Interviewer: The target is a thioredoxin-like fold domain-containing protein from Anaerovibrio: MQDFGDVEQLKALFAKFASPVRLKVRYDDSDLGQGIHSFIQDFCQLSDKLLWEAEEARGIPGIEIFREDGSPVGIVYHAVPGGHEFQSFLLALYNTAGPGQEVAPEVVEQAKAIGSRMKIQVMMTLSCNQCPEAVTAAQRLATLSDNVTAEIFDVIRFQDIIDKYKIKGVPCIVINDEHVTFGKKNINEMLALLQAAED

The starting design is an 84-residue minibinder: QKFDEDEDNYKLLGVVFEDGKKFYVYRNEDADPDDQDPRNVLVRVEDDGEPYYVPVIMVWYSGDNLTALVFDEGDVYELTVKLR

Predicted starting complex, target first:
Amino acid sequence: MQDFGDVEQLKALFAKFASPVRLKVRYDDSDLGQGIHSFIQDFCQLSDKLLWEAEEARGIPGIEIFREDGSPVGIVYHAVPGGHEFQSFLLALYNTAGPGQEVAPEVVEQAKAIGSRMKIQVMMTLSCNQCPEAVTAAQRLATLSDNVTAEIFDVIRFQDIIDKYKIKGVPCIVINDEHVTFGKKNINEMLALLQAAED
Amino acid sequence: QKFDEDEDNYKLLGVVFEDGKKFYVYRNEDADPDDQDPRNVLVRVEDDGEPYYVPVIMVWYSGDNLTALVFDEGDVYELTVKLR
Repeated sequence: MQDFGDVEQLKALFAKFASPVRLKVRYDDSDLGQGIHSFIQDFCQLSDKLLWEAEEARGIPGIEIFREDGSPVGIVYHAVPGGHEFQSFLLALYNTAGPGQEVAPEVVEQAKAIGSRMKIQVMMTLSCNQCPEAVTAAQRLATLSDNVTAEIFDVIRFQDIIDKYKIKGVPCIVINDEHVTFGKKNINEMLALLQAAED
Repeated sequence: QKFDEDEDNYKLLGVVFEDGKKFYVYRNEDADPDDQDPRNVLVRVEDDGEPYYVPVIMVWYSGDNLTALVFDEGDVYELTVKLR
């Protein structure tokens, strides 16, 4: 994944970022871990708005997104951003750096009203054209609420997740390790899932 | 360029005036209504010269709105139009 497309367009996007973003990479010797590490090394050279550090460590390889001041957004990619998800990853950075996607004021109010910790896991594949909407919805909510985290999994690399939730299609959304649903979700539908879980 | 399909399949959603330019935002009539693939959106710019198309970097949906980020002459523009 070394061809990021039109580099001049990407640099213009990063110049629009209101602040730098920080990317913390966890990697190991797995194909996923090595792919993530290589991707970040090349990707973050595109702009001084893209700050990064990497740690070789046990655990699930991933890219976690932080604000300039080091505070976590709660977005983690357990994937090498690519295919349909490269744009989802760019949106996550744009939403972190500011100004970010405009969303309806009602969505902002509902996201801020979430009072319980909510963990959204979105299982996707890079070839899934219906997955980006659910991914970007989860990520946007994580940027709007300190109680929401969004973890994105390239599910074909995680047979244990496939087995655990008996996944037969993507996108698959899991709330708080319990509430499993399938199919694309927009941001309002994602909010509804969180509200139902908050009962 | 970023066009995979004939222009005839695209419907004008709206016009955004910004920075002395008119941005005409079109959407592929055959695309899934909430598909965020930027290839489903075309943006034509009109300023002082001949009209031209600009690359669409990203597209997303919020309520009844579509927003496109486009690249023109070193700048990025955020264009929001109504879907209906």

Where do they meet?

Designer: All structures and binding effects here are computed, not measured. Binder strands cover a helical face of the target, with M58 against target L13, L90 and L91, W60 against target L91 and Q101, and L69 against target Y94. An acidic binder loop reaches toward target E133, T136 and K184.

Interviewer: What does Q36L do in that loop?

Designer: Predicted affinity decreases. Glutamine hydrogen-bonds to target T136, which a leucine side chain cannot do, but the variant has no reliable placement to confirm that explanation.

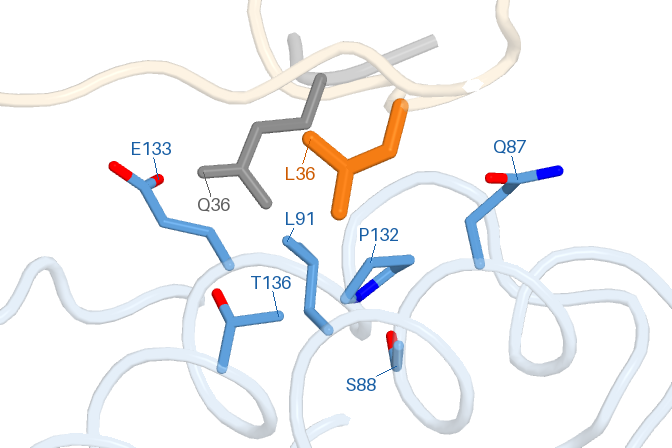
Q36L near target P132 and T136, with the old side chain gray, the new one orange and target residues blue. These views use one predicted model apiece and draw its polar contacts as dashes; the description keeps to bonds found in a majority of the models.

Interviewer: And M58H, on strand 5?

Designer: The calculation disfavors it. The binding mode becomes uncertain; a polar ring probably suits the target's leucine patch less well than flexible, nonpolar methionine.

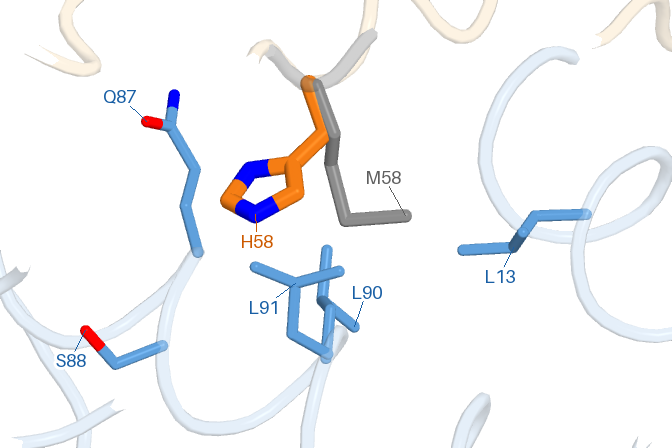
M58H overlaid on the parent's pose, near target L13, L90 and L91.

Interviewer: What about D35E/Q36T/P38V/V76A?

Designer: It is a poorer predicted binder. In the parent, P38 rests on target Q87, and V76 on target A12 and K16. The variant cannot be placed reliably, and no single change can be blamed.

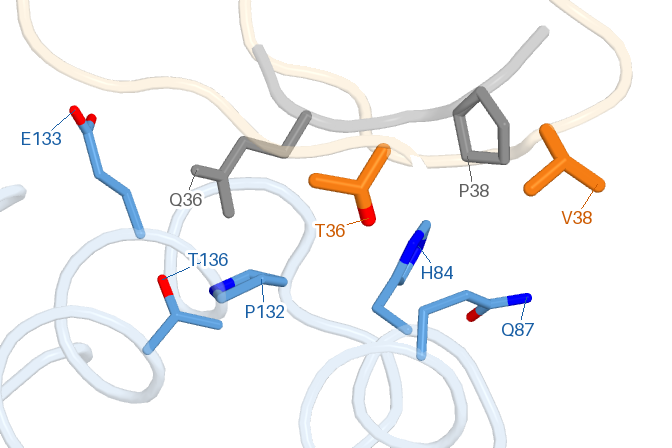
Q36T and P38V near target H84, Q87 and T136.

Interviewer: How does Q36F fare?

Designer: Predicted affinity is about level, so the parent stays. The hydrogen bond to target T136 gives way to ring contact with P132, and binder D34 leaves like-charged target E133. Gains and losses may cancel.

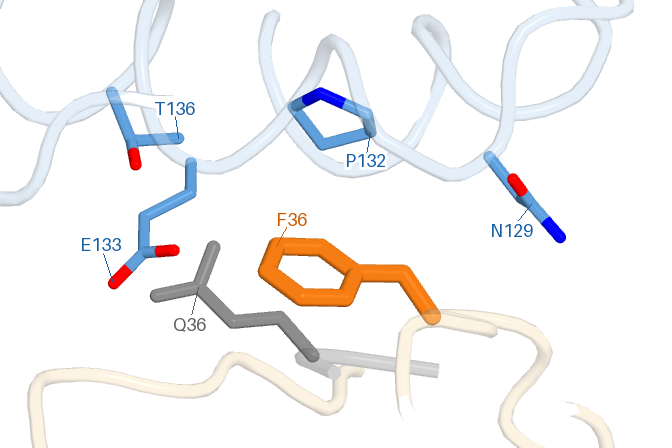
Q36F near target P132, E133 and T136.

Interviewer: What happens with F71L, on strand 6?

Designer: The modelled interaction gets stronger, and this becomes the parent. Phenylalanine touches target E8, Q9 and A12, while leucine keeps only A12. The binder shifts: its D32 and D34 gain hydrogen bonds to target N129 and Q130, and D34 leaves target E133, though Q36 loses its bond. The smaller side chain may let the whole binder settle differently.

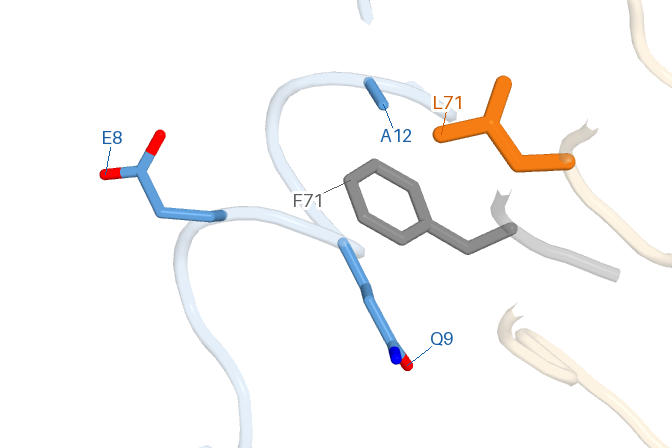
F71L near target E8, Q9 and A12.

Interviewer: And M58L on that parent?

Designer: Predicted affinity decreases. Methionine spans target L13, L90, L91 and Y94; leucine gains Q87 but loses L13 and Y94. Hydrogen bonds to target Q130 and E133 also vanish elsewhere, so the cost may extend beyond the patch.

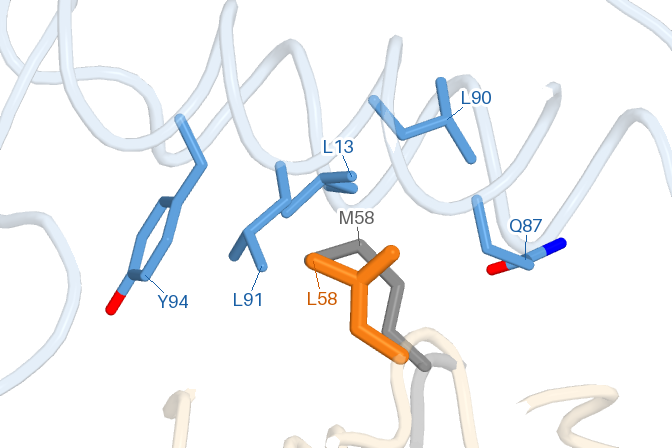
M58L among target L13, Q87, L90, L91 and Y94.

Interviewer: What about M58E?

Designer: The calculation strongly disfavors it. No dependable pose emerges, plausibly because burying a carboxylate among leucines strips away its water without supplying a partner charge.

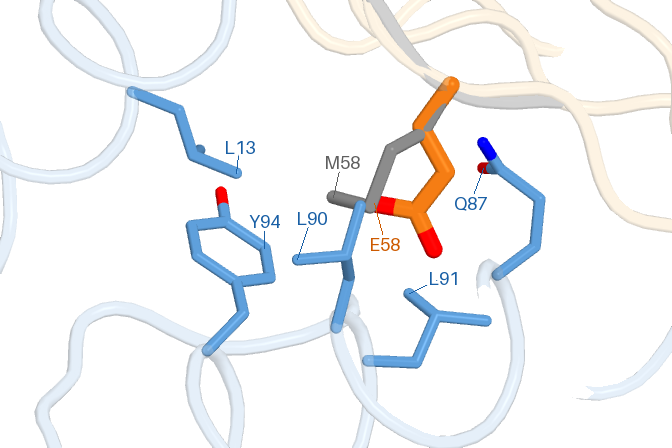
M58E overlaid on the parent's pose, near target L13, L90 and L91.

Interviewer: And next door, I57R?

Designer: It is a far poorer predicted binder. Isoleucine makes nonpolar contact with target L13. Long, charged arginine may fit badly there, although its placement is unresolved.

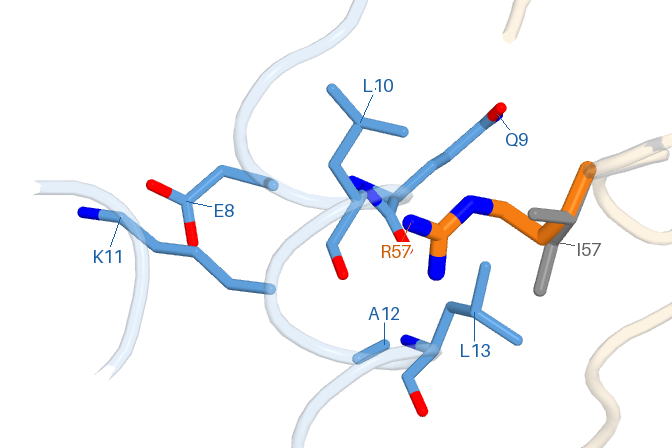
I57R overlaid on the parent's pose, near target Q9 and L13.

Interviewer: How does the step P38Q/L69I/L71K/E78I turn out?

Designer: The modelled interaction gets much weaker. The changes disturb residues touching target Q87, Y94 and A12, and remove the side chain that hydrogen-bonds to target E102's backbone. With no trustworthy pose, their effects remain tangled.

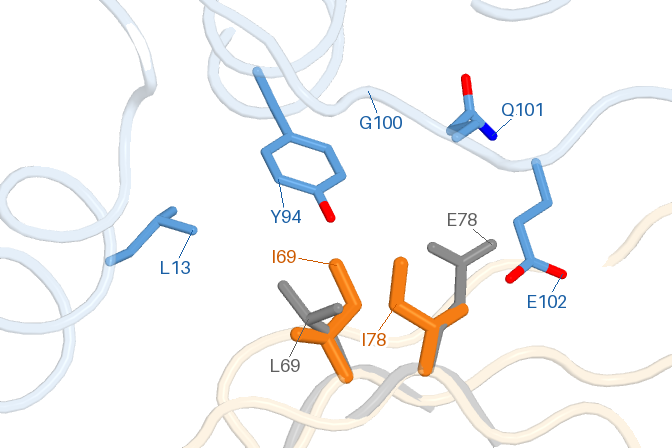
E78I and L69I overlaid on the parent's pose, near target Y94 and E102.

Interviewer: What does S62G do, on strand 5?

Designer: Predicted affinity is essentially unchanged, and the parent stays. Both residues only graze target E133. A salt bridge appears between binder D75 and target K16, without evident benefit.

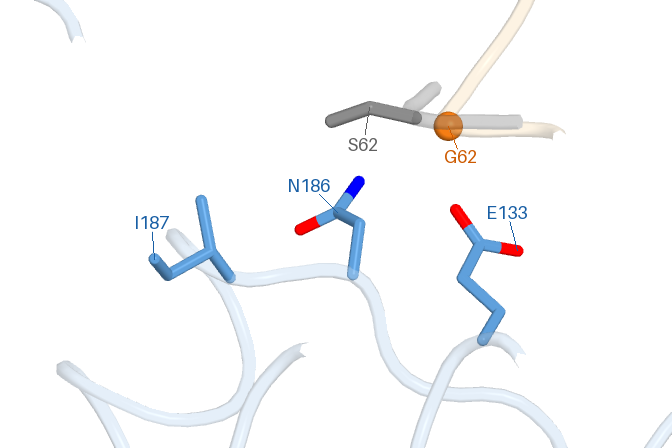
S62G near target E133, N186 and I187.

Interviewer: And D34G, in the acidic loop?

Designer: The calculation favors it, making it the parent. Aspartate has a hydrogen bond to target Q130 and a salt bridge to K184, whereas glycine merely brushes target H84 and N129. Those losses do not explain the gain; extra backbone freedom or less negative charge might.

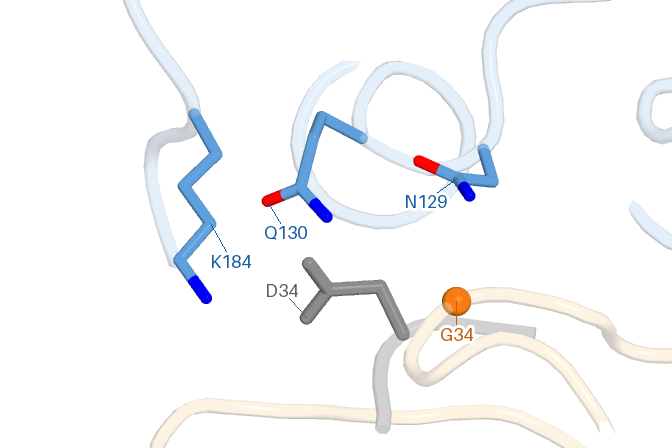
D34G near target N129, Q130 and K184.

Interviewer: What about S62A/L69K/V76A/E78D?

Designer: Predicted affinity decreases sharply. A charge replaces the leucine against target Y94, and the side chains meeting target K16 and E102 shorten. Any of these could matter, and the variant has no convincing placement.

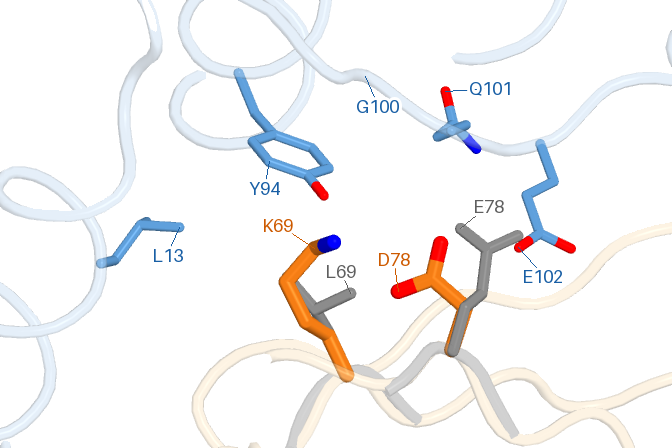
E78D and L69K overlaid on the parent's pose, near target Y94 and E102.

Interviewer: And E78D alone, on strand 7?

Designer: It is a much poorer predicted binder. Glutamate hydrogen-bonds to the backbone of target E102 despite their like charges. Aspartate, one carbon shorter, loses that bond and only skims target Y94. Since the charge is unchanged, reach seems to matter, and this change could suffice to explain the previous step.

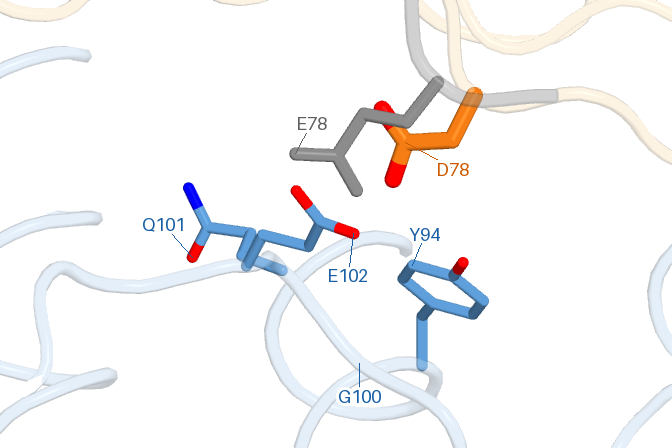
E78D near target Y94, Q101 and E102.

Interviewer: How does D32E/Q36L/G63D/L71F compare?

Designer: The modelled interaction is about as strong, so the parent stays. The binder shifts, losing hydrogen bonds to target K16, E102 and E133 while gaining contact with Q9, A12 and Y94. The added packing may compensate.

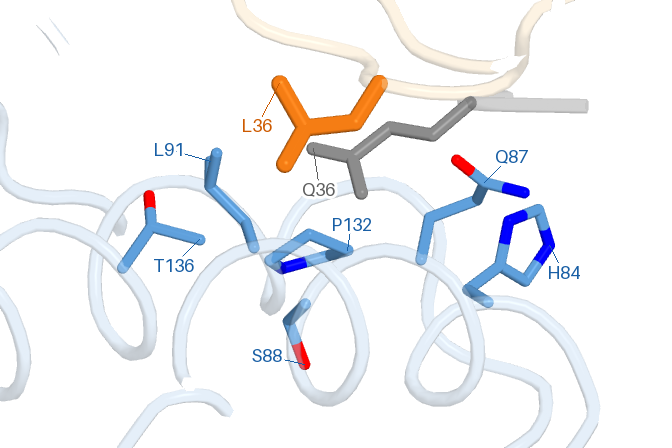
Q36L near target Q87 and P132.

Interviewer: And M58V/G74M/V76I/E78D?

Designer: It is heavily disfavored by the calculation. The short valine keeps target L90 and L91 but misses L13 and Y94, and binder D78 again lacks the backbone bond. E78D is costly alone, so valine's share is unknown.

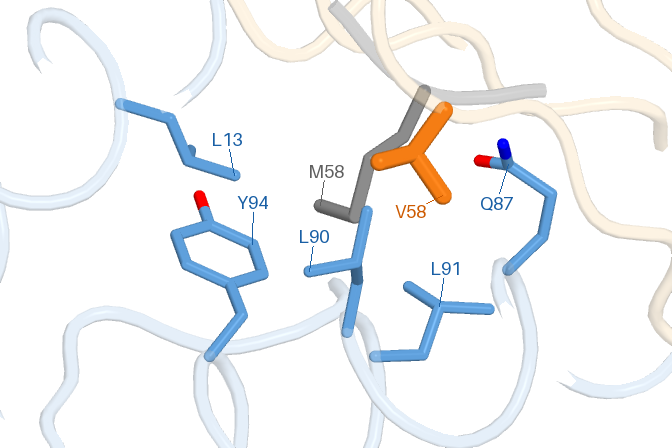
M58V among target L13, L90, L91 and Y94.

Interviewer: What about P33V/M58L/Y61F/V76L?

Designer: Predicted affinity increases, and all four changes carry forward. Binder V33 makes a backbone hydrogen bond to target N129, L76 touches target Y94 as well as K16, and F61 stays peripheral. Binder L58 now keeps all of methionine's partners, unlike M58L alone, suggesting that its fit depends on its surroundings. No one change can take the credit.

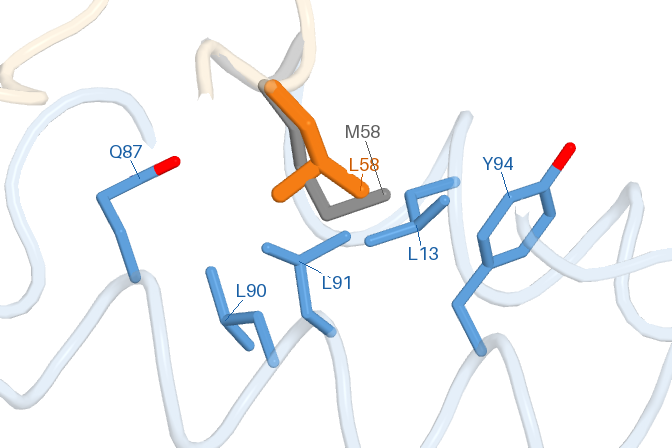
M58L among target L13, L90, L91 and Y94.

Interviewer: What does L58Y do?

Designer: The modelled interaction becomes far weaker. No reliable pose is found; tyrosine's bulky ring and hydroxyl probably fit poorly where leucine meets the target's nonpolar patch.

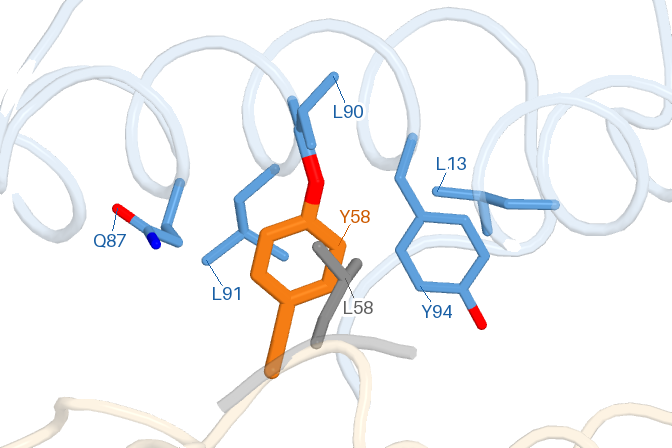
L58Y overlaid on the parent's pose, near target L13, L90, L91 and Y94.

Interviewer: And I57R on this parent?

Designer: It is a poorer predicted binder. Isoleucine touches target Q9 and L13; arginine keeps L13 and hydrogen-bonds to Q9. That bond may not repay the cost of partly burying a charge.

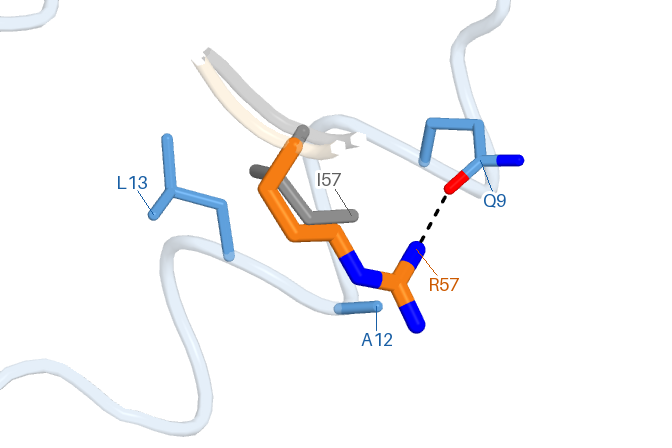
I57R near target Q9, A12 and L13.

Interviewer: Which design comes out best overall?

Designer: The one carrying P33V/D34G/M58L/Y61F/F71L/V76L, a far better predicted binder than the start, with a confidently modelled interface: QKFDEDEDNYKLLGVVFEDGKKFYVYRNEDADVGDQDPRNVLVRVEDDGEPYYVPVILVWFSGDNLTALVLDEGDLYELTVKLR

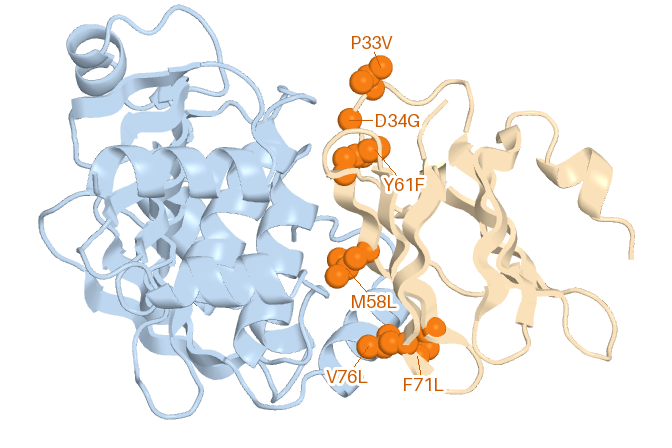
The final complex, with the target pale blue, the binder pale orange and side chains that differ from the start as orange spheres.

Interviewer: So what does this target want from a binder?

Designer: The predictions favor a nonpolar strand surface, with binder I57, L58, W60, L69 and L76 covering the patch formed by target L13, L90, L91 and Y94. Binder position 58 suits methionine or, in the final combination, leucine. At the rim, they favor leucine at 71 and a glutamate at 78 long enough to reach target E102's backbone. In the binder loop, glycine is preferred to aspartate at 34, even at the price of a salt bridge. The calculation argues against charged or aromatic residues at 58, arginine at 57 and shortening 78 to aspartate.